The target is a putative gamma-glutamylcyclotransferase from Archaea.

Target sequence: MKTLIFNNLIEKSKLNSKNSSNNNKRHDQKLNNLFVYGTLQHGKSRNYILKDLSYEKTILPDYKKVEPQTLGFPFIIQEEGSIVEGEVYFKVPDSLLERIDAIENEGVLYHRLLVKVKTIKEKEVEAFVYYPSEDLIKSYLEVSE

Starting binder sequence: QSFEERVLEEVRRQEPDRNPYRVVILRAKEKDGNIQAHVRVYFGEDEYDDYVVLQDKDGNMKVYKYPEGS

Predicted starting complex, target first:
């Protein structure tokens, strides 16, 4: 199931990229929503990467945030009934996502997935999130307190 | 071969143009033969990068660049 979800996201991303490349438009990039729950948040150490973008406080339902003392960075795990508080950033260009992918070691340590988040007015927004690799989750579960 | 020597070997493989020579374990936890660690790998006197090291109970080690830029 997890592999199928990742494959569907990869195929959707490739299709969108092809459509962008085949249009007779300038080099405009797809604009994306990004949900963040760690150091990319407003007032946090990496927020400068997102500094010019609009954002709203949001929650991601059915996930929990963990931050093992050993590792010192947060990540999320799917858990029915839990929530993650964070922020959604709007109109994130593909080029900026690629830069963030590199910082987050996307494809190795994290995977970028689509999720649905809720704003304070209960508006549902589809956004990308960085979700930990299977290796990281397994290590957390096997070593955790 | 020590844990640190294995980390150095893997970092050399990932970064063939650099010369890692020293590992400092900043934090580590072991449970039932599984190891989770945050390490610092030096390439020069003031040149280092941090890594996440995950080792399972069968001894398979995976070394990842630390995602929270230090």
């Amino acid at each position: 199931m997890k592999t199928l979800i990742f494959n569907n996201l990869i195929e959707k991303s490739k299709l969108n990229s092809k459509n962008s490349s085949n249009n007779n438009k300038r080099h405009d990039q797809k604009l994306n929503n990004l949900f963040v729950y760690g150091t990319l948040q407003h007032g946090k150490s990496r927020n400068y990467i997102l500094k010019d973008l609009s954002y709203e406080k949001t929650i991601l339902p059915d996930y929990k945030k963990v931050e093992p003392q050993t590792l010192g960075f947060p990540f999320i795990i799917q858990e029915e009934g839990s929530i993650v508080e964070g922020e959604v950033y709007f109109k994130v260009p593909d080029s900026l996502l690629e830069r963030i992918d590199a910082i987050e070691n996307e494809g190795v340590l994290y995977h970028r997935l689509l999720v649905k988040v809720k704003t304070i007015k209960e508006k549902e927004v589809e956004a990308f999130v960085y979700y930990p690799s299977e290796d990281l989750i397994k290590s957390y579960l096997e070593v955790s307190e | 071969q020590s844990f640190e020597e294995r980390v150095l070997e893997e970092v050399r493989r990932q970064e063939p143009d650099r010369n890692p020579y020293r590992v400092v374990i900043l934090r580590a936890k072991e449970k039932d033969g599984n190891i989770q660690a945050h390490v610092r790998v030096y390439f020069g006197e003031d040149e280092y990068d941090d890594y996440v090291v995950l080792q399972d109970k069968d001894g398979n080690m995976k070394v990842y660049k630390y995602p929270e830029g230090s």

All structures and outcomes here are a model's predictions, plausible but untested by experiment.

Q: Binder Leu54, on strand 3, touches the target's Asp135, Leu136 and Ser139, while loop residue Tyr66 meets its Leu71 and Phe73. What do Leu54His and Tyr66Arg do?

A: This variant scores below the start. His54 hydrogen-bonds to target Ser139 and Arg66 to the Leu71 and Gly72 backbone, but they stop packing against Asp135 and Leu71, respectively. The new bonds may not repay that loss.

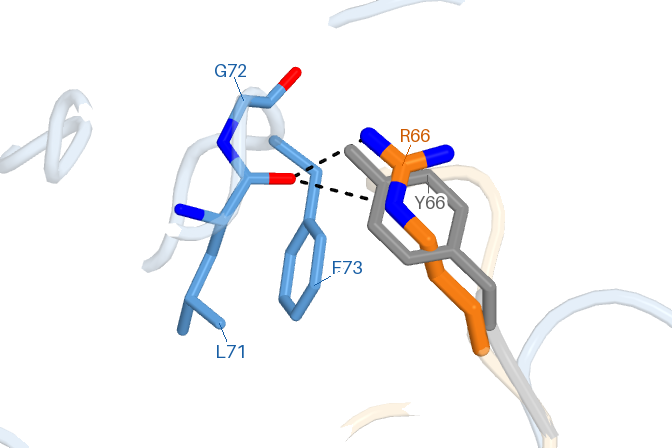
Tyr66Arg beside target Leu71, Gly72 and Phe73, with the old side chain gray, the new orange and the target blue. The close-ups each come from a single predicted structure, whose polar contacts are dashed; the text counts only contacts that most of the models share.

Q: On strand 4, binder Tyr64 touches target Val108 and Leu109 and hydrogen-bonds to Asp135. In the binder's tail, Glu68 grazes target Thr39 and Arg46. How do Tyr64Phe and Glu68Tyr fare?

A: They score level with the start. Phe64 loses the hydrogen bond, while Tyr68 leans on target Arg46 and bonds through its backbone to Thr39 and Arg46. The effects may be small or may cancel.

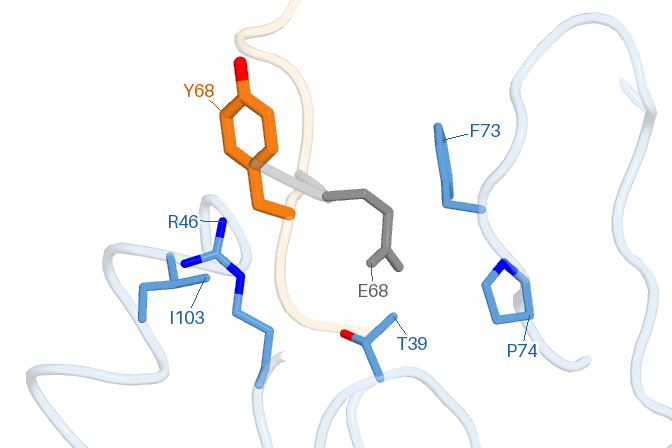
Glu68Tyr near target Thr39, Arg46 and Ile103.

Q: What if Tyr64Phe comes with Lys29Arg, replacing a strand 1 lysine that rests on target Val143?

A: The prediction hardly moves. Arg29 adds a hydrogen bond to that valine's backbone, and Phe64 touches target Val108, Leu109 and Asp135. Both Phe64 variants suggest that the tyrosine hydroxyl is dispensable.

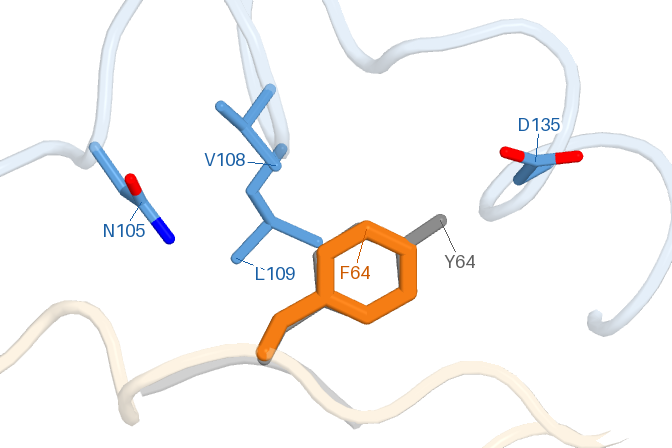
Tyr64Phe among target Val108, Leu109 and Asp135.

Q: Binder Lys31, on strand 1, contacts target Val143, and the tail's Gly69 brushes target Arg46. What follows from Lys31Leu and Gly69Leu?

A: The pair is predicted to weaken binding, although Leu31 keeps its contact and Leu69 reaches target Leu40, Arg46, Ile103 and Glu104. The contacts do not explain this; perhaps the tail needs glycine's flexibility.

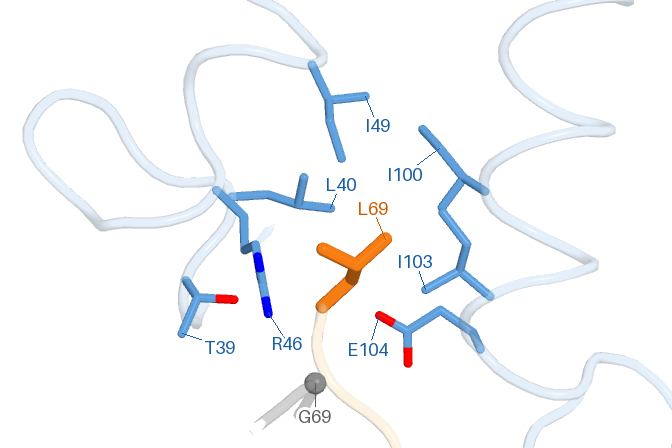
Gly69Leu near target Leu40, Arg46, Ile103 and Glu104, with the old binder laid onto the new pose.

Q: Tyr64Arg exchanges the ring lying against target Val108 and Leu109 for a positive charge near Asp135. What is the result?

A: It scores far below the start, and the model cannot place the binder reliably. Since phenylalanine is tolerated, this hydrophobic patch probably needs a largely nonpolar partner.

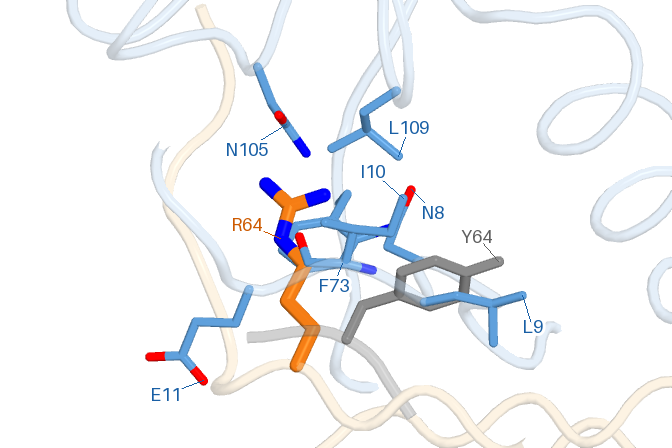
Tyr64Arg with target Phe73, Asn105 and Leu109.

Q: Binder Gln36, on strand 2, touches target Thr70, Leu71 and Val143 and hydrogen-bonds to Ser139. On strand 4, Lys62 forms a salt bridge with target Asp135. What about Gln36Asn with Lys62Met?

A: The variant comes out far behind in the prediction. The shorter Asn36 bonds to target Thr70 but loses Ser139 and Val143, and uncharged Met62 cannot form the bridge. Either loss could be responsible.

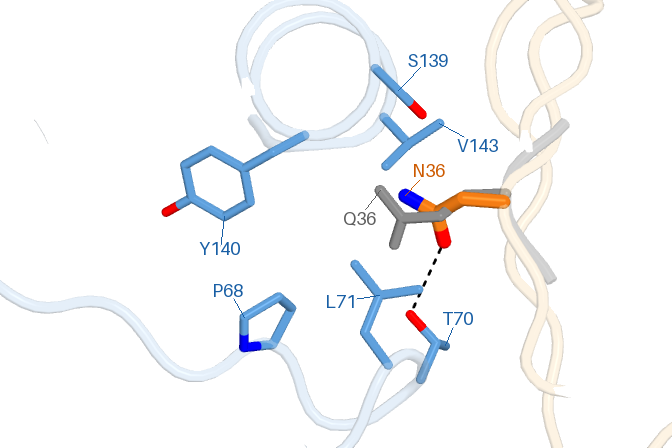
Gln36Asn among target Thr70, Leu71, Ser139 and Val143.

Q: How does Lys62Arg alone fare opposite target Asp135?

A: Predicted binding is about unchanged, so the start remains the best design so far. Arg62 keeps the salt bridge, suggesting that either positive side chain serves.

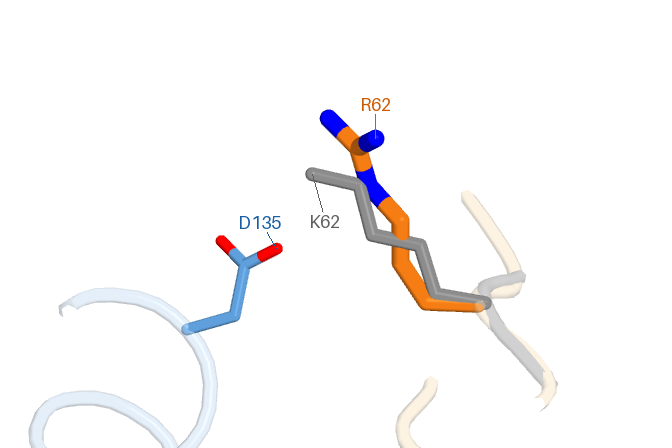
Lys62Arg beside target Asp135.

Q: Binder Tyr66 hydrogen-bonds to the backbone of target Leu71 and lies against Leu71 and Phe73. What does Tyr66Ala do?

A: It scores about the same as the start. Ala66 makes no lasting contact, but binder His38 picks up a bond to that backbone, which may compensate.

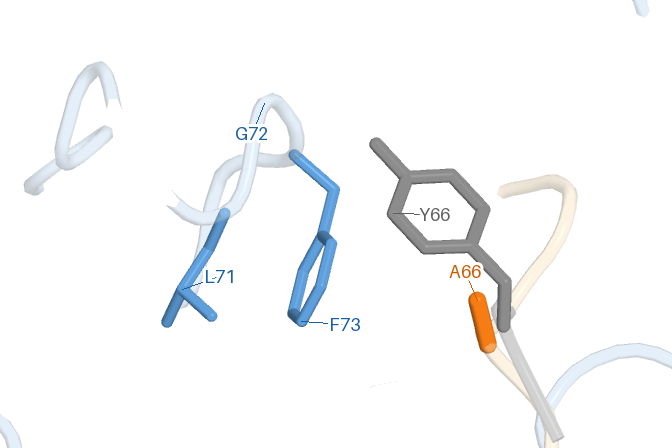
Tyr66Ala facing target Leu71, Gly72 and Phe73.

Q: Suppose Tyr66Trp enlarges that ring while Glu68Tyr replaces the glutamate skimming target Thr39 and Arg46. What happens?

A: The pair scores above the start and is carried forward. Trp66 rests on target Phe73. Tyr68 nestles among target Leu40, Arg46, Ile49 and Ile103 and hydrogen-bonds to Tyr48, while the tail's backbone bonds to target Thr39 and Glu104. Filling this largely hydrophobic pocket plausibly anchors the tail, but Glu68Tyr brought no gain alongside Tyr64Phe, so neither substitution earns sole credit.

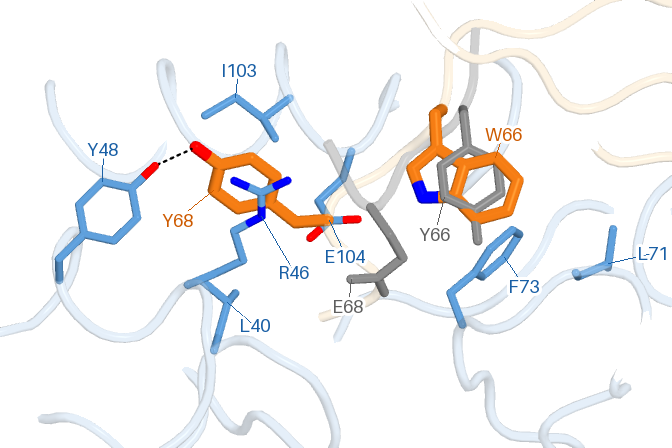
Glu68Tyr and Tyr66Trp with target Leu40, Arg46, Tyr48, Phe73 and Ile103.

Q: The binder's terminal Ser70 now touches target Tyr37 and Tyr130 and makes backbone bonds with Tyr37, Gly38, Leu40 and Glu104. Binder Leu54 still sits against target Asp135, Leu136 and Ser139. How do Leu54Arg and Ser70Ile compare?

A: They score far below the best design so far, leaving no trustworthy binding arrangement. A charge beside target Leu136 or a branched residue crowding the tail could be the cause.

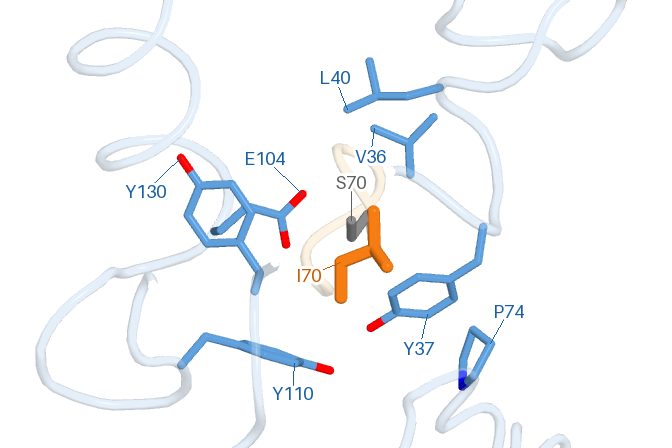
Ser70Ile near target Tyr37, Glu104 and Tyr130.

Q: What if that serine is changed by Ser70Pro, together with Asn34His at a strand 2 position touching target Glu142?

A: This variant comes out ahead in the prediction, and both substitutions are kept. His34 retains its contact. Pro70 fits against target Tyr37, Glu104, Tyr110 and Tyr130, and the backbone of binder Lys65 bonds to target Asn105. A rigid, nonpolar ring probably suits these tyrosines, though His34 may contribute.

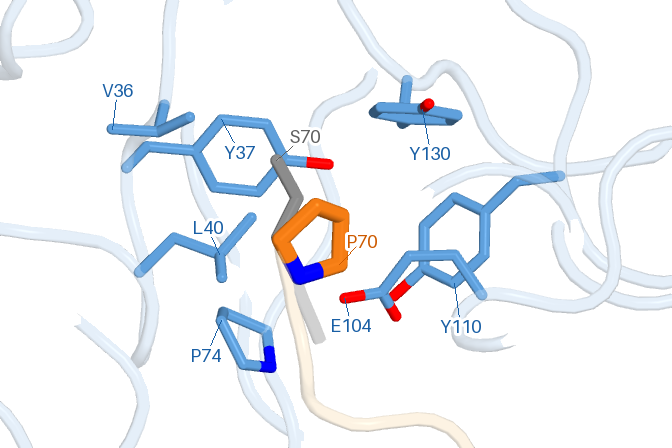
Ser70Pro among target Tyr37, Glu104, Tyr110 and Tyr130.

Q: Binder Val52, on strand 3, touches target Phe73. Binder Tyr68 hydrogen-bonds to target Arg46 and Tyr48 and contacts Ile49 and Ile103. What comes of Val52Ser and Tyr68Phe?

A: They are predicted to weaken binding greatly. Ser52 trades target Phe73 for a bond to the Leu71 backbone, while Phe68 loses both side-chain hydrogen bonds and target Ile49. Lost hydrophobic contact, the missing hydroxyl or both may be to blame.

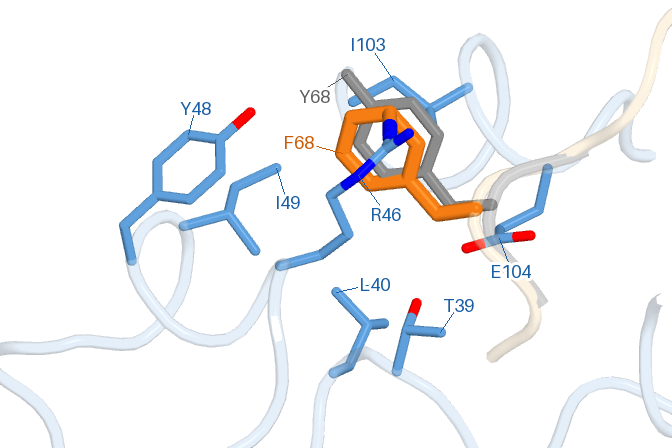
Tyr68Phe beside target Arg46, Tyr48, Ile49 and Ile103.

Q: Binder His38, on strand 2, makes only glancing contact with target Thr70. Does His38Val change anything?

A: It is predicted to strengthen binding and joins the best design so far. Val38 meets target Leu71, binder Arg27 gains bonds to the target backbone at Thr70 and Leu71, and binder Trp66 gains one at Leu71. Some packing is lost elsewhere, but the compact hydrophobic side chain seems to seat this target loop better.

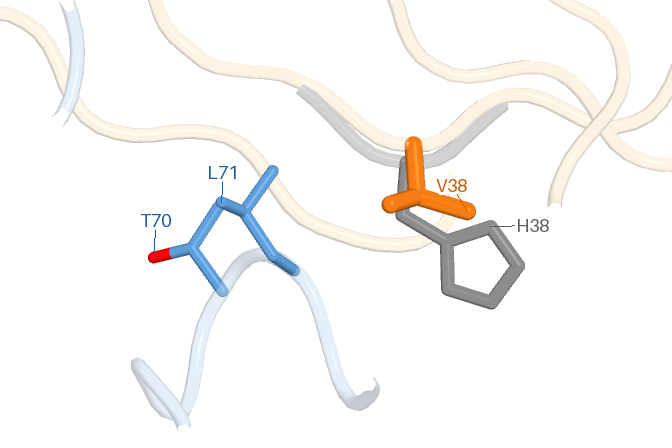
His38Val next to target Thr70 and Leu71.

Q: Binder Lys62 pairs with target Asp135, and binder Pro70 sits among the target's tyrosines. Where do Lys62Arg and Pro70Asn land?

A: They come out behind in the prediction. The salt bridge survives, and Asn70 hydrogen-bonds to target Tyr37 and Glu104 but leaves Tyr110. Because Lys62Arg alone made little difference earlier, losing proline is the likelier cause.

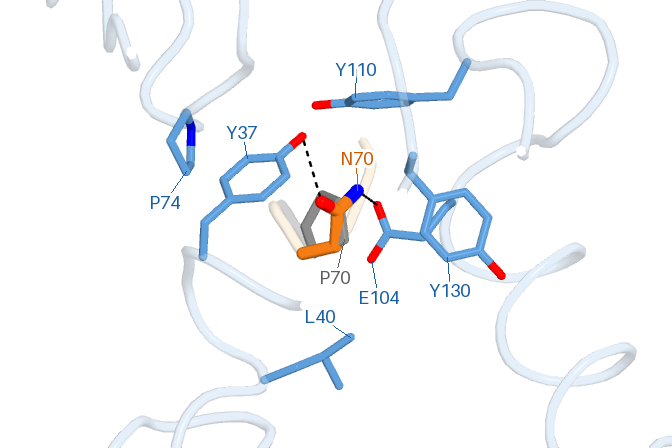
Pro70Asn with target Tyr37, Glu104, Tyr110 and Tyr130.

Q: On strand 1, binder Arg27 bonds to the target backbone from Gln69 to Leu71. Binder Trp66 bonds to target Leu71 and covers Gly72 and Phe73. What is the effect of Arg27Asn and Trp66Met?

A: The variant roughly ties with the best design so far and is not kept. Those hydrogen bonds vanish, though Asn27 still touches target Thr70 and Met66 target Phe73. Binder Tyr68 regains target Tyr48 and Ile49, possibly offsetting the loss.

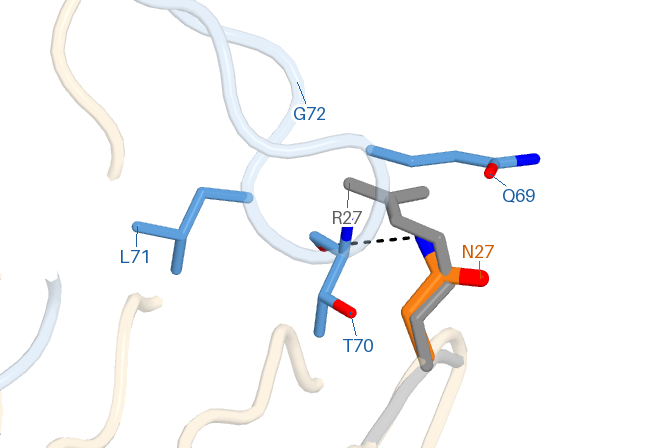
Arg27Asn along target Gln69, Thr70, Leu71 and Gly72.

Q: Binder Lys31 touches target Val143 and bonds to the Glu145 backbone, while binder Leu54 faces the target helix around Leu136. How about Lys31Gln with Leu54Phe?

A: Together they score below the best design so far. Phe54 adds target Leu109, but Gln31 loses the backbone bond, and binder Gln36 loses one to target Ser144. The bulkier ring may disturb the fit, or the lysine may matter.

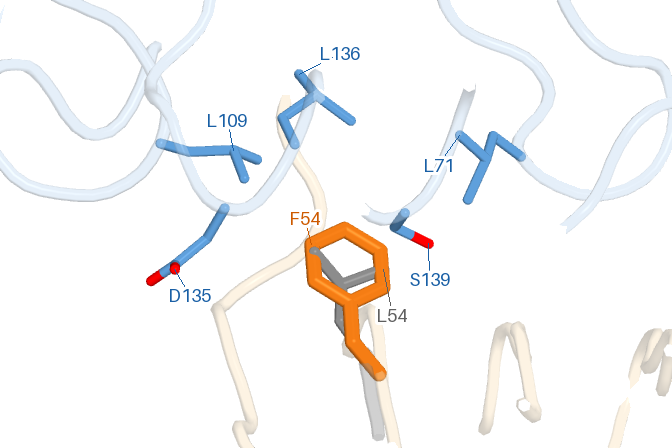
Leu54Phe against target Leu109, Asp135, Leu136 and Ser139.

Q: Binder Ala28, on strand 1, scarcely reaches target Thr70, whereas binder Pro70 contacts target Tyr37, Glu104, Tyr110 and Tyr130. What do Ala28Ser and Pro70Thr bring?

A: The model predicts weaker binding. Ser28 stays peripheral. The new threonine bonds to the backbone of target Pro74 but loses Tyr130 and the Tyr37 backbone bond, again suggesting that proline fits better.

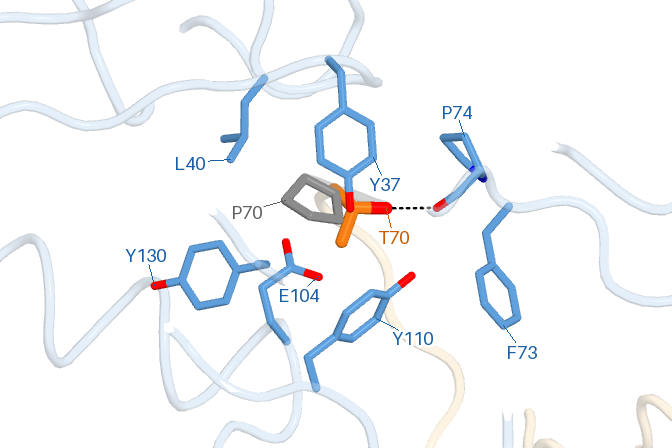
Pro70Thr near target Tyr37, Pro74, Tyr110 and Tyr130.

The best design overall carries Asn34His, His38Val, Tyr66Trp, Glu68Tyr and Ser70Pro. It scores far above the start, with a confidently predicted interface.

Final sequence: QSFEERVLEEVRRQEPDRNPYRVVILRAKEKDGHIQAVVRVYFGEDEYDDYVVLQDKDGNMKVYKWPYGP

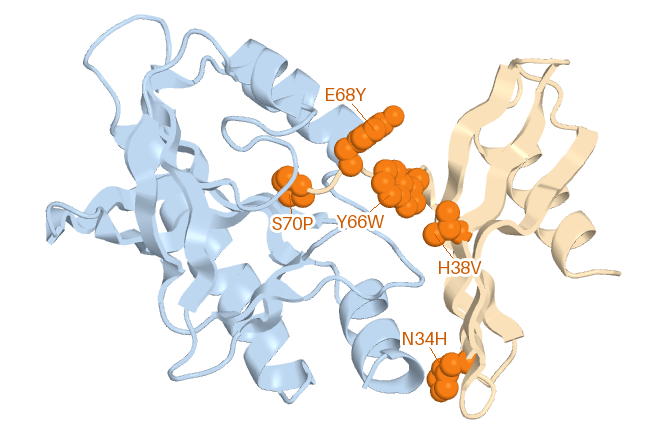
The final complex, with the target pale blue, the binder pale orange and the substituted side chains as orange spheres.

Against this target, the predictions favor a binder tail held by backbone hydrogen bonds, with tyrosine at 68 beside target Arg46, glycine at 69 and proline at 70 among the target's tyrosines. On the binder's strands, they favor valines at 38 and 52 for target Leu71 and Phe73, leucine at 54 for Leu136, and an aromatic ring at 64 for Val108 and Leu109. Polar support comes from binder Gln36, Lys31 and a positive charge at 62 facing target Asp135, while binder positions 27 and 66 appear tolerant.

The clearest thing to avoid is arginine at 64. On the less certain evidence of paired substitutions, the predictions also disfavor polar or bulkier residues at 54, serine at 52, a shorter side chain at 36, losing the charge at 31 or 62, and replacing the tail's Tyr68, Gly69 or Pro70.